Mutating a minibinder against a bacterial ASCH domain-containing protein

The target is a bacterial ASCH domain-containing protein: MLKNVEVFWQNFLDKHELDMLMPDVWMFGDGSSEMGNRLGQLVVSGRKTATCSSLDIYKMEEEQLPKAGQYDIILDGQSQPLAIIRTTKVEIMPMNKVSESFAQAEGEGDLTLDYWYEEHARFFKEELAPYQLQFYPDMLLVCQSFEVVDLYTEKE

The starting design is a 72-residue minibinder: MSPERLAEVRREAVAALARALGDTEESVKAAKRGFRDFLRYLDPDATLEEILERFQAFYDADDGDFVEKRRP

This is the structural model for those sequences.
Amino acid sequence: MLKNVEVFWQNFLDKHELDMLMPDVWMFGDGSSEMGNRLGQLVVSGRKTATCSSLDIYKMEEEQLPKAGQYDIILDGQSQPLAIIRTTKVEIMPMNKVSESFAQAEGEGDLTLDYWYEEHARFFKEELAPYQLQFYPDMLLVCQSFEVVDLYTEKE
Amino acid sequence: MSPERLAEVRREAVAALARALGDTEESVKAAKRGFRDFLRYLDPDATLEEILERFQAFYDADDGDFVEKRRP
Repeated sequence: MLKNVEVFWQNFLDKHELDMLMPDVWMFGDGSSEMGNRLGQLVVSGRKTATCSSLDIYKMEEEQLPKAGQYDIILDGQSQPLAIIRTTKVEIMPMNKVSESFAQAEGEGDLTLDYWYEEHARFFKEELAPYQLQFYPDMLLVCQSFEVVDLYTEKE
Repeated sequence: MSPERLAEVRREAVAALARALGDTEESVKAAKRGFRDFLRYLDPDATLEEILERFQAFYDADDGDFVEKRRP
């Protein structure tokens, strides 16, 4: 519900004495409630502090790349507000050159680079197909590091 | 359809819907989100006119609570 998101954002602005437009609003995962909730909880717990995206999809959609300092509002798998994150670093790199520390920061599975690569290869093959784009091991990723700056509480 | 044609279709569909929604920055964002979700239902053999009509119908049937992106 967009109303809850707007209240969440306004409360964040008031708390920090900020005045700025509401940022992009989205959930992690592949659009499913299960993955959105699973990855969202990794963010809430502090285990997930990084994410990545296909540069080719950014180009196809003609979207601006993320920038350090930007905020994003994260939803859970039921499209309810979950957290506000702030991007701390943006780096474009080939997928097969992602570091072990970045894979660990994505917070999934056993935190190994092998697990990260297998899961992300599967994820990106599914995400690229509707765009008629091919997966390849050295495709460019937009890698974002971030921190949680607020957590949603329904009472407030 | 080829990636080049898909990109062209996307530009046309997003522009058409954004104009219908008021041609504001918010309208363009909404159209982009809608097309991202519509992409899974896109008929590659349809004409541009058919795609635009189906996209409008798809958008009108939804509450407009599309998420912006999908990220791992």

In the starting model, two binder helices lie against the target's acidic Glu61 and Glu62 and the patch formed by Pro130, Tyr131 and Gln132. The binder's C-terminal tail runs past target Trp26 to Asp30 and ends beside target Cys52, His120 and Phe123. All structures and binding effects here are computed, and nothing has been measured. Each candidate is built on the current lead, meaning the best design so far, and compared with it.

The first candidate, Leu39Asn, changes a leucine in the binder's second helix that rests on target Pro130 and Tyr131. Computed binding goes down, and the binder can no longer be placed reliably. A polar amide is probably a poor partner for these two rings.

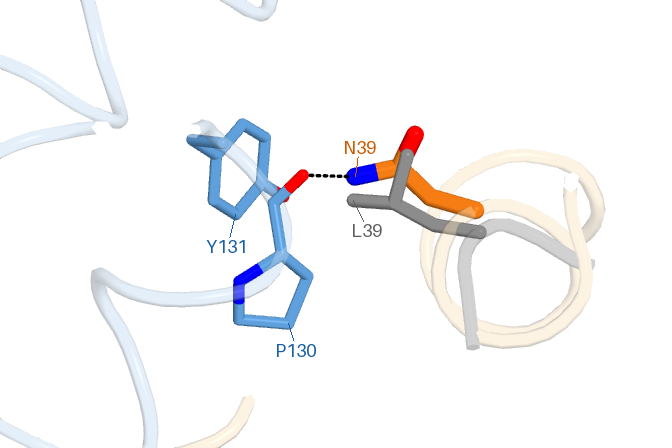
Binder Leu39Asn, with the old side chain in gray, the new one in orange, and target Pro130 and Tyr131 in blue. Each close-up shows one of several predicted models, with close polar atoms joined by dashes; some don't hold up in repeat predictions, and the text doesn't count them.

Lys32Ala shortens a second-helix lysine that only grazes target Glu61, Glu62 and Glu63. It is predicted to be harmless but no improvement, so it is not kept. Alanine makes no lasting contact, and the lysine apparently contributes little here despite its complementary charge.

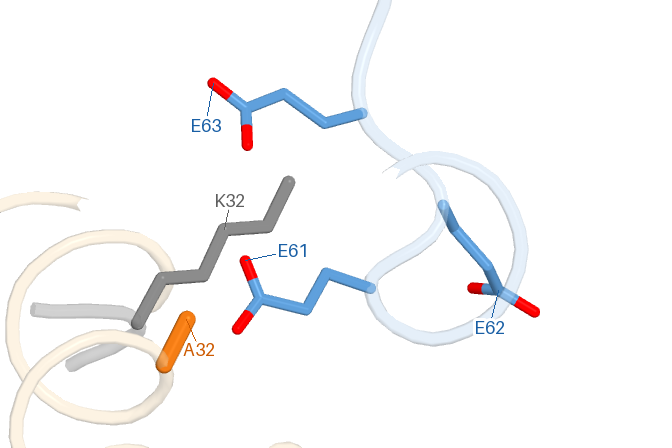
Lys32Ala beside target Glu61, Glu62 and Glu63.

Leu39Asn/Glu68Leu again replaces the leucine on target Pro130 and Tyr131, along with a tail glutamate that brushes target Val25 and Trp26. The pair is expected to reduce affinity sharply, and no dependable bound arrangement emerges. Since the drop exceeds that of Leu39Asn alone, Glu68Leu probably adds harm.

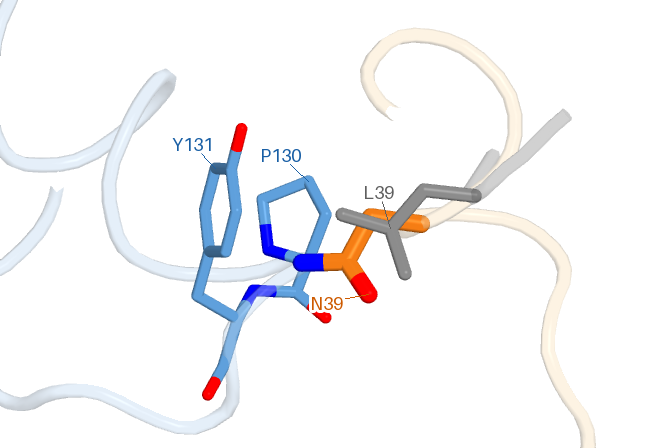
Leu39Asn near target Pro130 and Tyr131, with the candidate overlaid on the earlier design's pose.

Arg40Lys/Lys69Tyr alters two residues with only glancing contacts: Arg40 in the second helix with target Glu127, and Lys69 in the tail with target Trp26 and Met27. It outperforms the start in silico and becomes the current lead. Lys40 has no steady partner, but Tyr69 lies against target Met27, Asp30 and Gly31. Binder Glu68 gains a backbone hydrogen bond to target Met27, while binder Arg70 trades packing on target Asp30 for Trp26 and a salt bridge to Asp24. The ring may help seat the tail, though this pair alone cannot separate the two mutations.

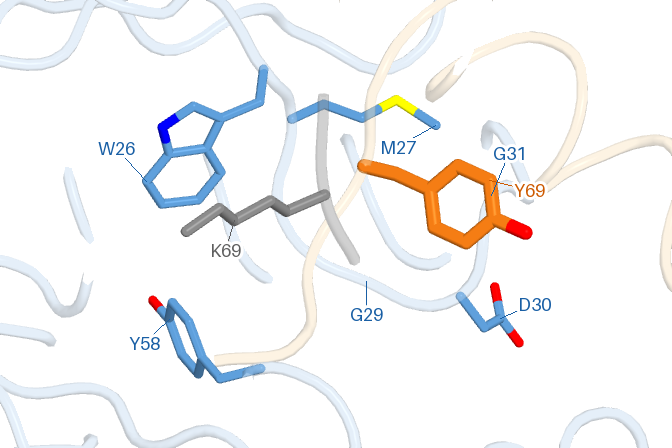
Lys69Tyr with target Trp26, Met27, Asp30 and Gly31.

Arg36Glu reverses the charge of a second-helix residue that forms a salt bridge with target Glu61. It is predicted to be very harmful, and the binder's placement becomes uncertain. The likely cause is that attraction to an acidic stretch of the target turns into repulsion.

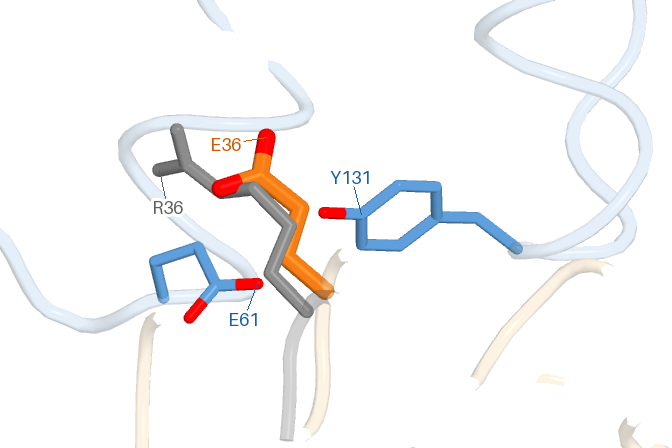
Arg36Glu near target Glu61 and Tyr131.

Glu68Met/Tyr69Lys changes adjacent tail residues. Glu68 touches target Trp26 and pairs its backbone with Met27, while Tyr69 covers target Met27, Asp30 and Gly31. Computed binding falls steeply, with no trustworthy model of the complex. Either mutation could be unsettling the tail.

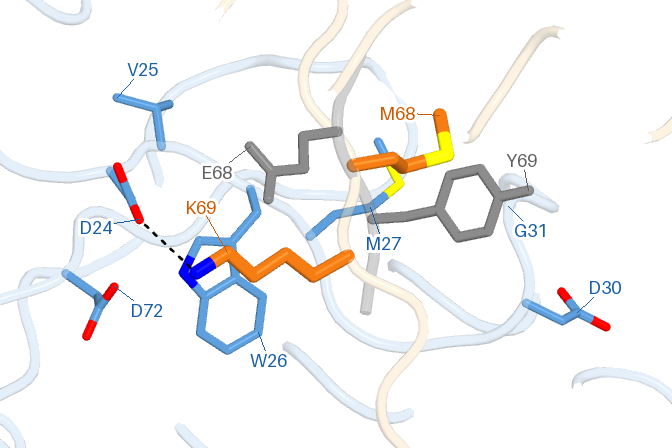
Glu68Met/Tyr69Lys with target Trp26, Met27, Asp30 and Gly31.

Tyr69Lys alone takes the same ring off target Met27, Asp30 and Gly31 while leaving binder Lys40 in place. This candidate underperforms in silico. Lys69 reaches target Trp26 and forms a salt bridge with Asp24, but the backbone bond from binder Glu68 to target Met27 disappears. This points to Tyr69 as the source of the earlier gain, and the milder loss suggests that Glu68Met does additional damage in the preceding pair.

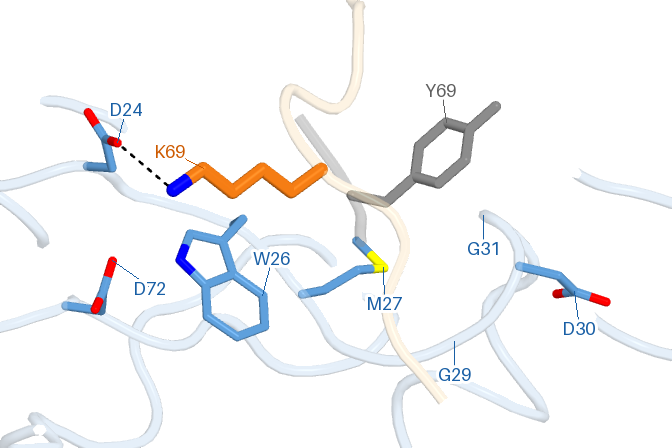
Tyr69Lys with target Asp24, Trp26, Met27 and Asp30.

Pro3Tyr, at the start of the first helix, replaces a proline touching target Gln132 and Leu133. Computed binding stays about level, and the proline remains. Tyrosine contacts target Met60 and Leu133, and binder Leu6 and Arg10 also reach Met60, but these new contacts bring no evident benefit.

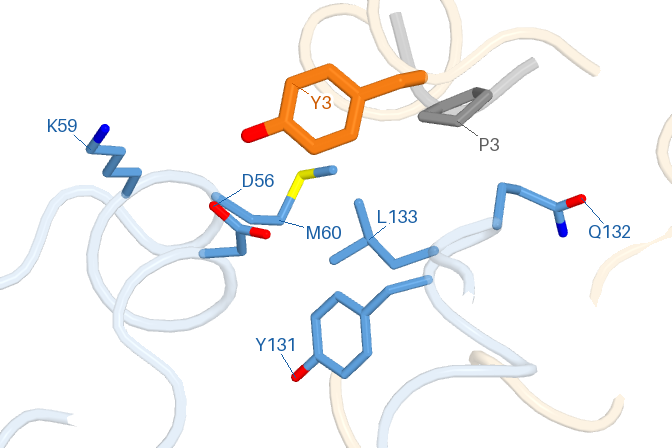
Pro3Tyr near target Met60, Gln132 and Leu133.

Leu6Val trims a first-helix leucine that leans on target Tyr131. It is expected to enhance affinity greatly and is carried forward. Valine keeps the Tyr131 contact and adds target Met60 and Gln132. A shorter hydrophobic side chain may let the helix settle more closely against this surface.

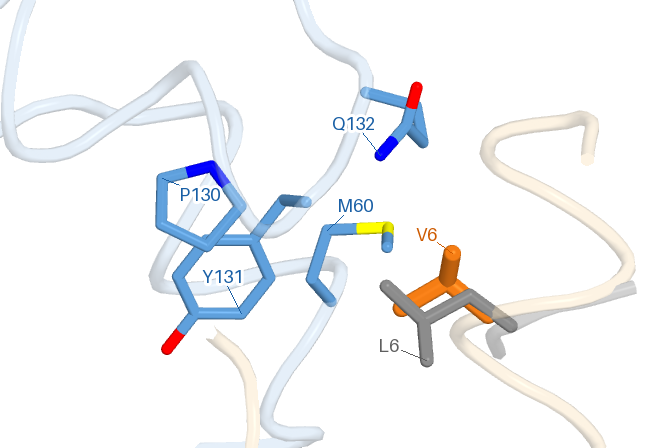
Leu6Val among target Met60, Pro130, Tyr131 and Gln132.

Pro72Ile changes the binder's terminal residue, which nestles against target Cys52, His120, Phe123 and Phe124 and hydrogen-bonds through its backbone to Lys48 and Thr51. Computed binding goes up, making this the current lead. Isoleucine retains those contacts, reaches target Met35 and adds a backbone bond to Cys52. It plausibly fills the largely hydrophobic pocket better, and unlike proline it has a backbone NH to donate. Meanwhile, binder Arg70 moves from target Asp24, Trp26 and Met27 to Tyr58 and Glu61.

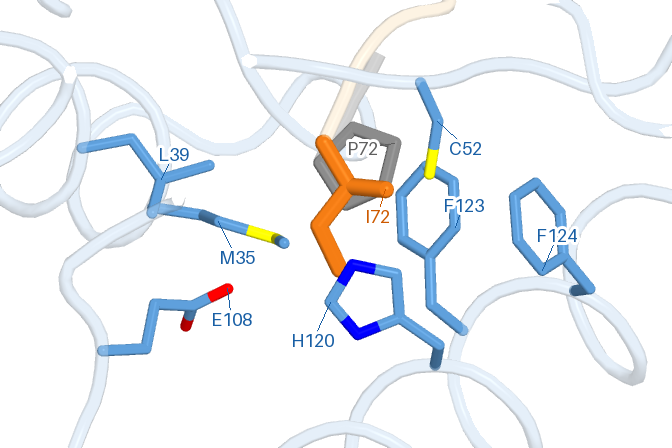
Pro72Ile with target Met35, Cys52, His120, Phe123 and Phe124.

Arg36Tyr/Glu68Gln replaces the arginine now bridging to target Glu61 and Glu127, plus the glutamate lying on target Trp26 near the like-charged Asp24. The combination is predicted to be harmful. Tyr36 offers only a hydrogen bond to Glu127, while Gln68 keeps the backbone bond to target Met27 but leaves Trp26. Losing the Arg36 salt bridges may be the cost, despite new ones from binder Arg10, but neither mutation is isolated.

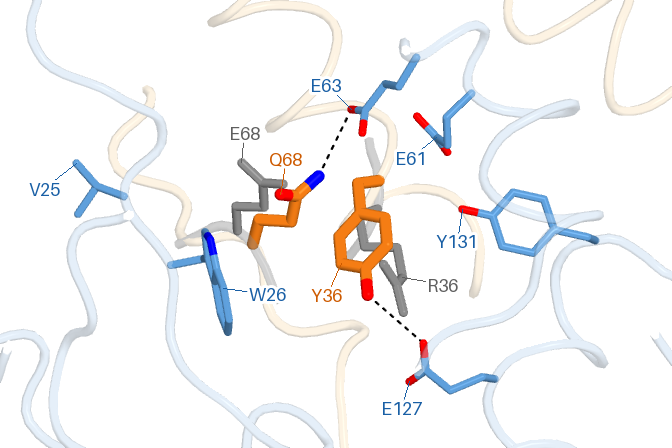
Arg36Tyr/Glu68Gln with target Trp26, Glu61 and Glu127.

Ile72Asp puts an acid where isoleucine contacts target Met35, Cys52, His120, Phe123 and Phe124. It is expected to reduce affinity. Aspartate touches target Leu39 and hydrogen-bonds to His120, but loses both phenylalanines and sits near target Glu106 and Glu108. Lost hydrophobic packing and charge repulsion probably both count against it.

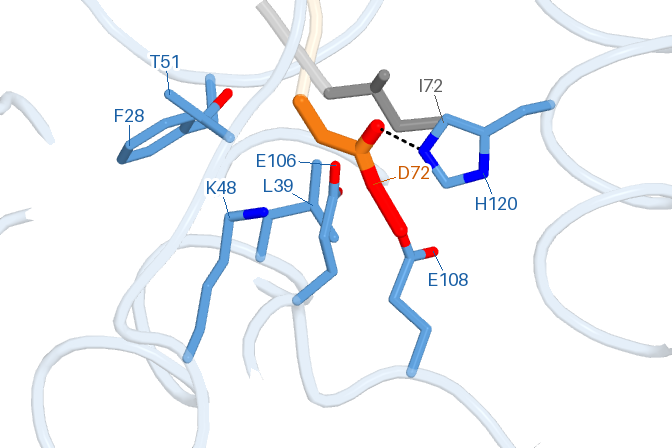
Ile72Asp near target Leu39, Glu106, Glu108 and His120.

Glu68Asp shortens the tail acid that contacts target Trp26 and Met27 close to Asp24. Computed binding hardly moves, so Glu68 stays. Aspartate preserves the packing and the backbone bond, and easing away from the target's Asp24 seems to earn nothing.

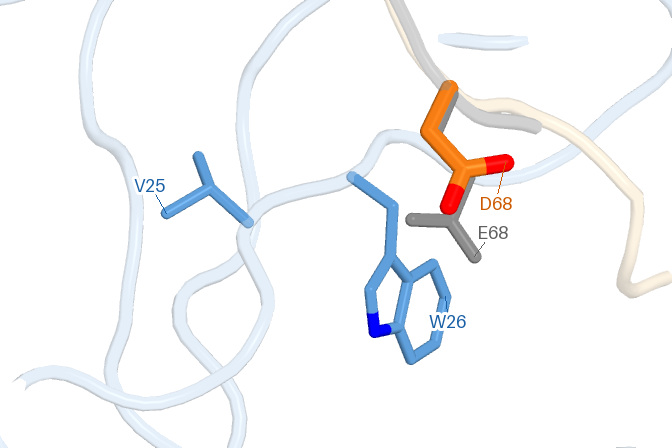
Glu68Asp beside target Val25 and Trp26.

Glu68Ile/Ile72Thr replaces both the acid on target Trp26 and the isoleucine in the terminal pocket. In silico, it underperforms the current lead. Ile68 retains only the backbone bond to target Met27. Thr72 hydrogen-bonds to target Glu106 and His120 and still touches Phe123, but gives up Met35, Cys52 and Phe124. Polar bonds may be poor compensation in this pocket, although position 68 could share the blame.

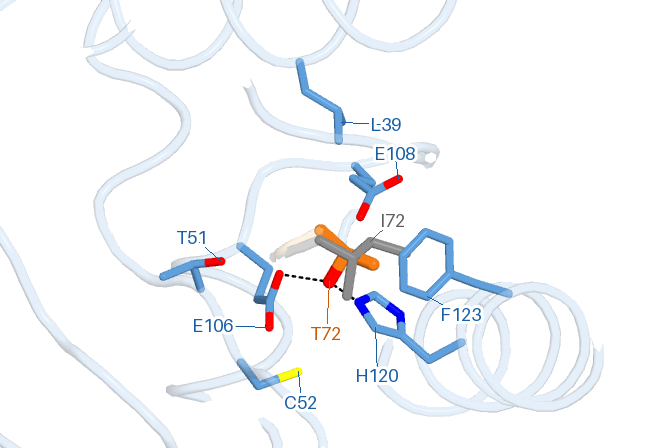
Ile72Thr with target Cys52, Glu106, His120 and Phe123.

Ala7Lys/Leu39Val mutates both helices, where Ala7 touches target Met60 and Leu39 meets target Pro130 and Tyr131. The pair is predicted to be helpful, and both mutations are kept. Lys7 lies along target Met60 and Glu62 and hydrogen-bonds to the backbone of Lys59. Val39 holds the leucine's contacts, binder Lys40 reaches target Pro130, and binder Arg70 returns to target Asp24 and Trp26. A long, positive side chain should suit this acidic region, and valine stays nonpolar where asparagine does not, but their separate contributions are unknown.

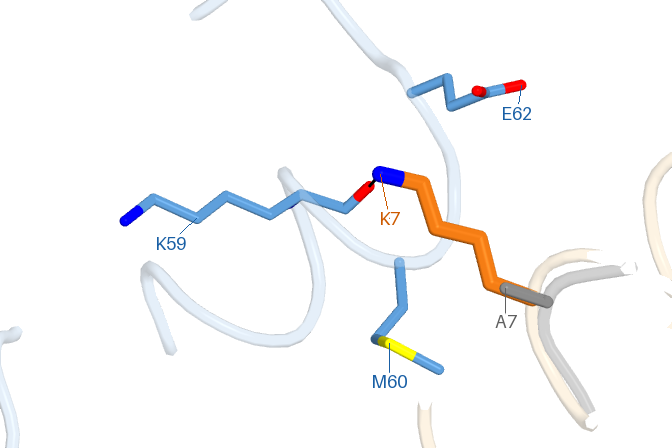
Ala7Lys with target Lys59, Met60 and Glu62.

Arg10Ala removes a first-helix side chain that rests on target Glu61 and hydrogen-bonds to its backbone. Predicted affinity is essentially unchanged, and the current lead stands. Alanine has no stable contact, but binder Lys32 now bonds to the backbone of target Glu61 and Glu62, and binder Lys29 pairs with target Asp24, which may compensate.

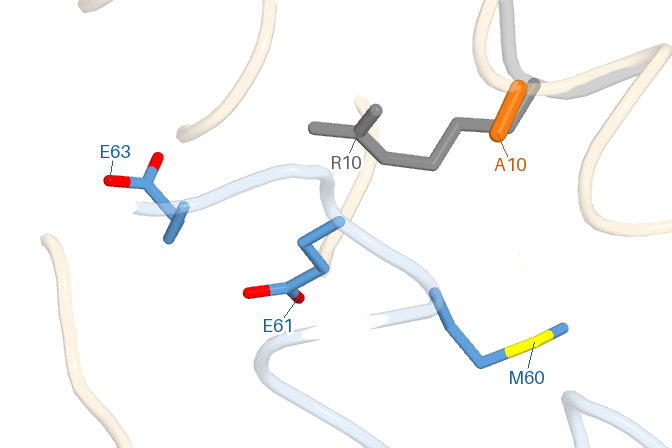
Arg10Ala near target Met60, Glu61 and Glu63.

Ala16Ser/Arg71Lys combines a first-helix position off the interface with a closely engaged tail residue. Arg71 contacts target Trp26, Phe28 and Thr51, hydrogen-bonds to Tyr58 and Gln144, and pairs its backbone with Gly29. The candidate is predicted to be harmless, without a gain, and is not adopted. Ser16 stays clear of the target and Lys71 reproduces the arginine's contacts, suggesting that either long, basic side chain fits.

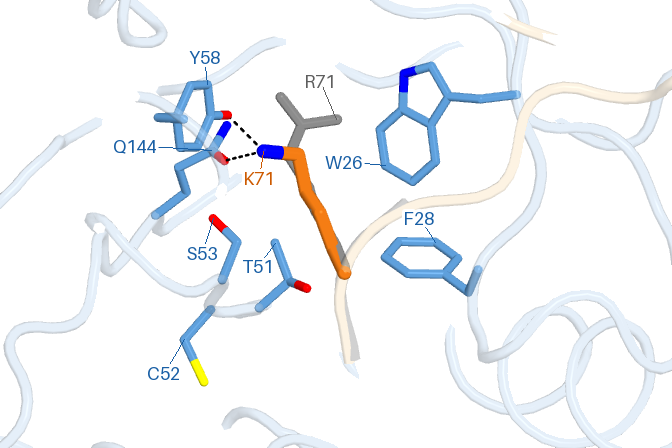
Arg71Lys among target Trp26, Phe28, Tyr58 and Gln144.

Arg11Lys/Arg70Glu changes two salt-bridging residues: first-helix Arg11 pairs with target Glu62, and tail Arg70 with target Asp24 while lying on Trp26. Computed binding goes down. Lys11 only skims Glu62, which binder Lys7 now pairs with. Glu70 keeps target Trp26 and Met27 but loses the salt bridge and a backbone bond to Gly29. An acid near target Asp24 is a plausible liability, though Arg11Lys may contribute too.

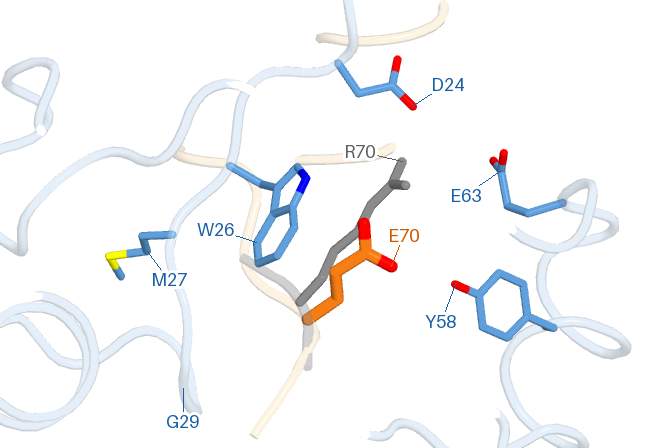
Arg70Glu with target Asp24, Trp26, Met27 and Gly29.

Tyr69Leu/Arg71Lys swaps the ring on target Met27, Asp30 and Gly31 and the arginine against target Trp26 and Phe28. The mutations are expected to reduce affinity. Leu69 touches the same residues as tyrosine, but Lys71 no longer packs against target Thr51 and Gln144, and binder Arg70 loses its backbone bonds to target Met27 and Gly29. Because Arg71Lys is tolerated alongside Ala16Ser, Tyr69Leu is the likelier cause, perhaps because the ring helps align the tail.

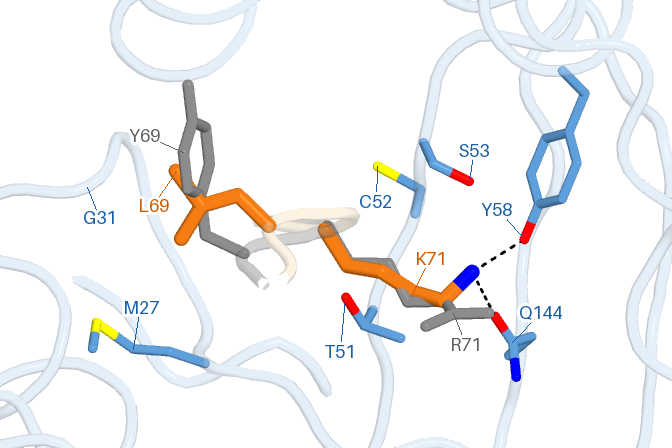
Tyr69Leu/Arg71Lys with target Met27, Gly31, Thr51, Tyr58 and Gln144.

The best design overall carries Leu6Val/Ala7Lys/Leu39Val/Arg40Lys/Lys69Tyr/Pro72Ile. It far outperforms the start in silico, and its interface is modelled with confidence. Its sequence is: MSPERVKEVRREAVAALARALGDTEESVKAAKRGFRDFVKYLDPDATLEEILERFQAFYDADDGDFVEYRRI

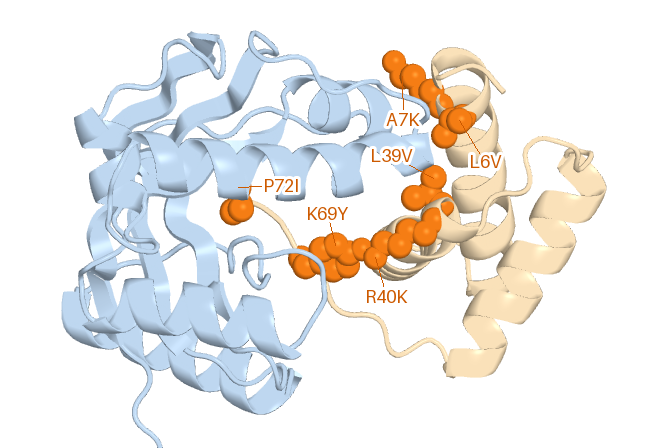
The final complex, with the target in pale blue, the binder in pale orange and the mutated side chains as orange spheres.

For this target, the predictions favor a binder tail that pairs its backbone with target Met27 and Gly29, supported by tyrosine at binder position 69, arginine or lysine at 71, and hydrophobic isoleucine at 72 against target Phe123 and Phe124. Arginine at 70 and an acid at 68 look worth keeping, although the evidence against replacing them comes from paired mutations, and the contacts do not explain the preference for an acid.

On the binder's helices, the predictions favor compact valine at 6 against target Met60 and Tyr131, leucine or valine at 39 against target Pro130 and Tyr131, and arginine at 36 facing target Glu61. Lysine at 7 is favored in combination with Val39, while positions 3, 10, 16 and 32 tolerate the substitutions tried. The predictions argue against an acid at 36 or 72, asparagine at 39, and giving up the ring at 69, even in exchange for a salt bridge.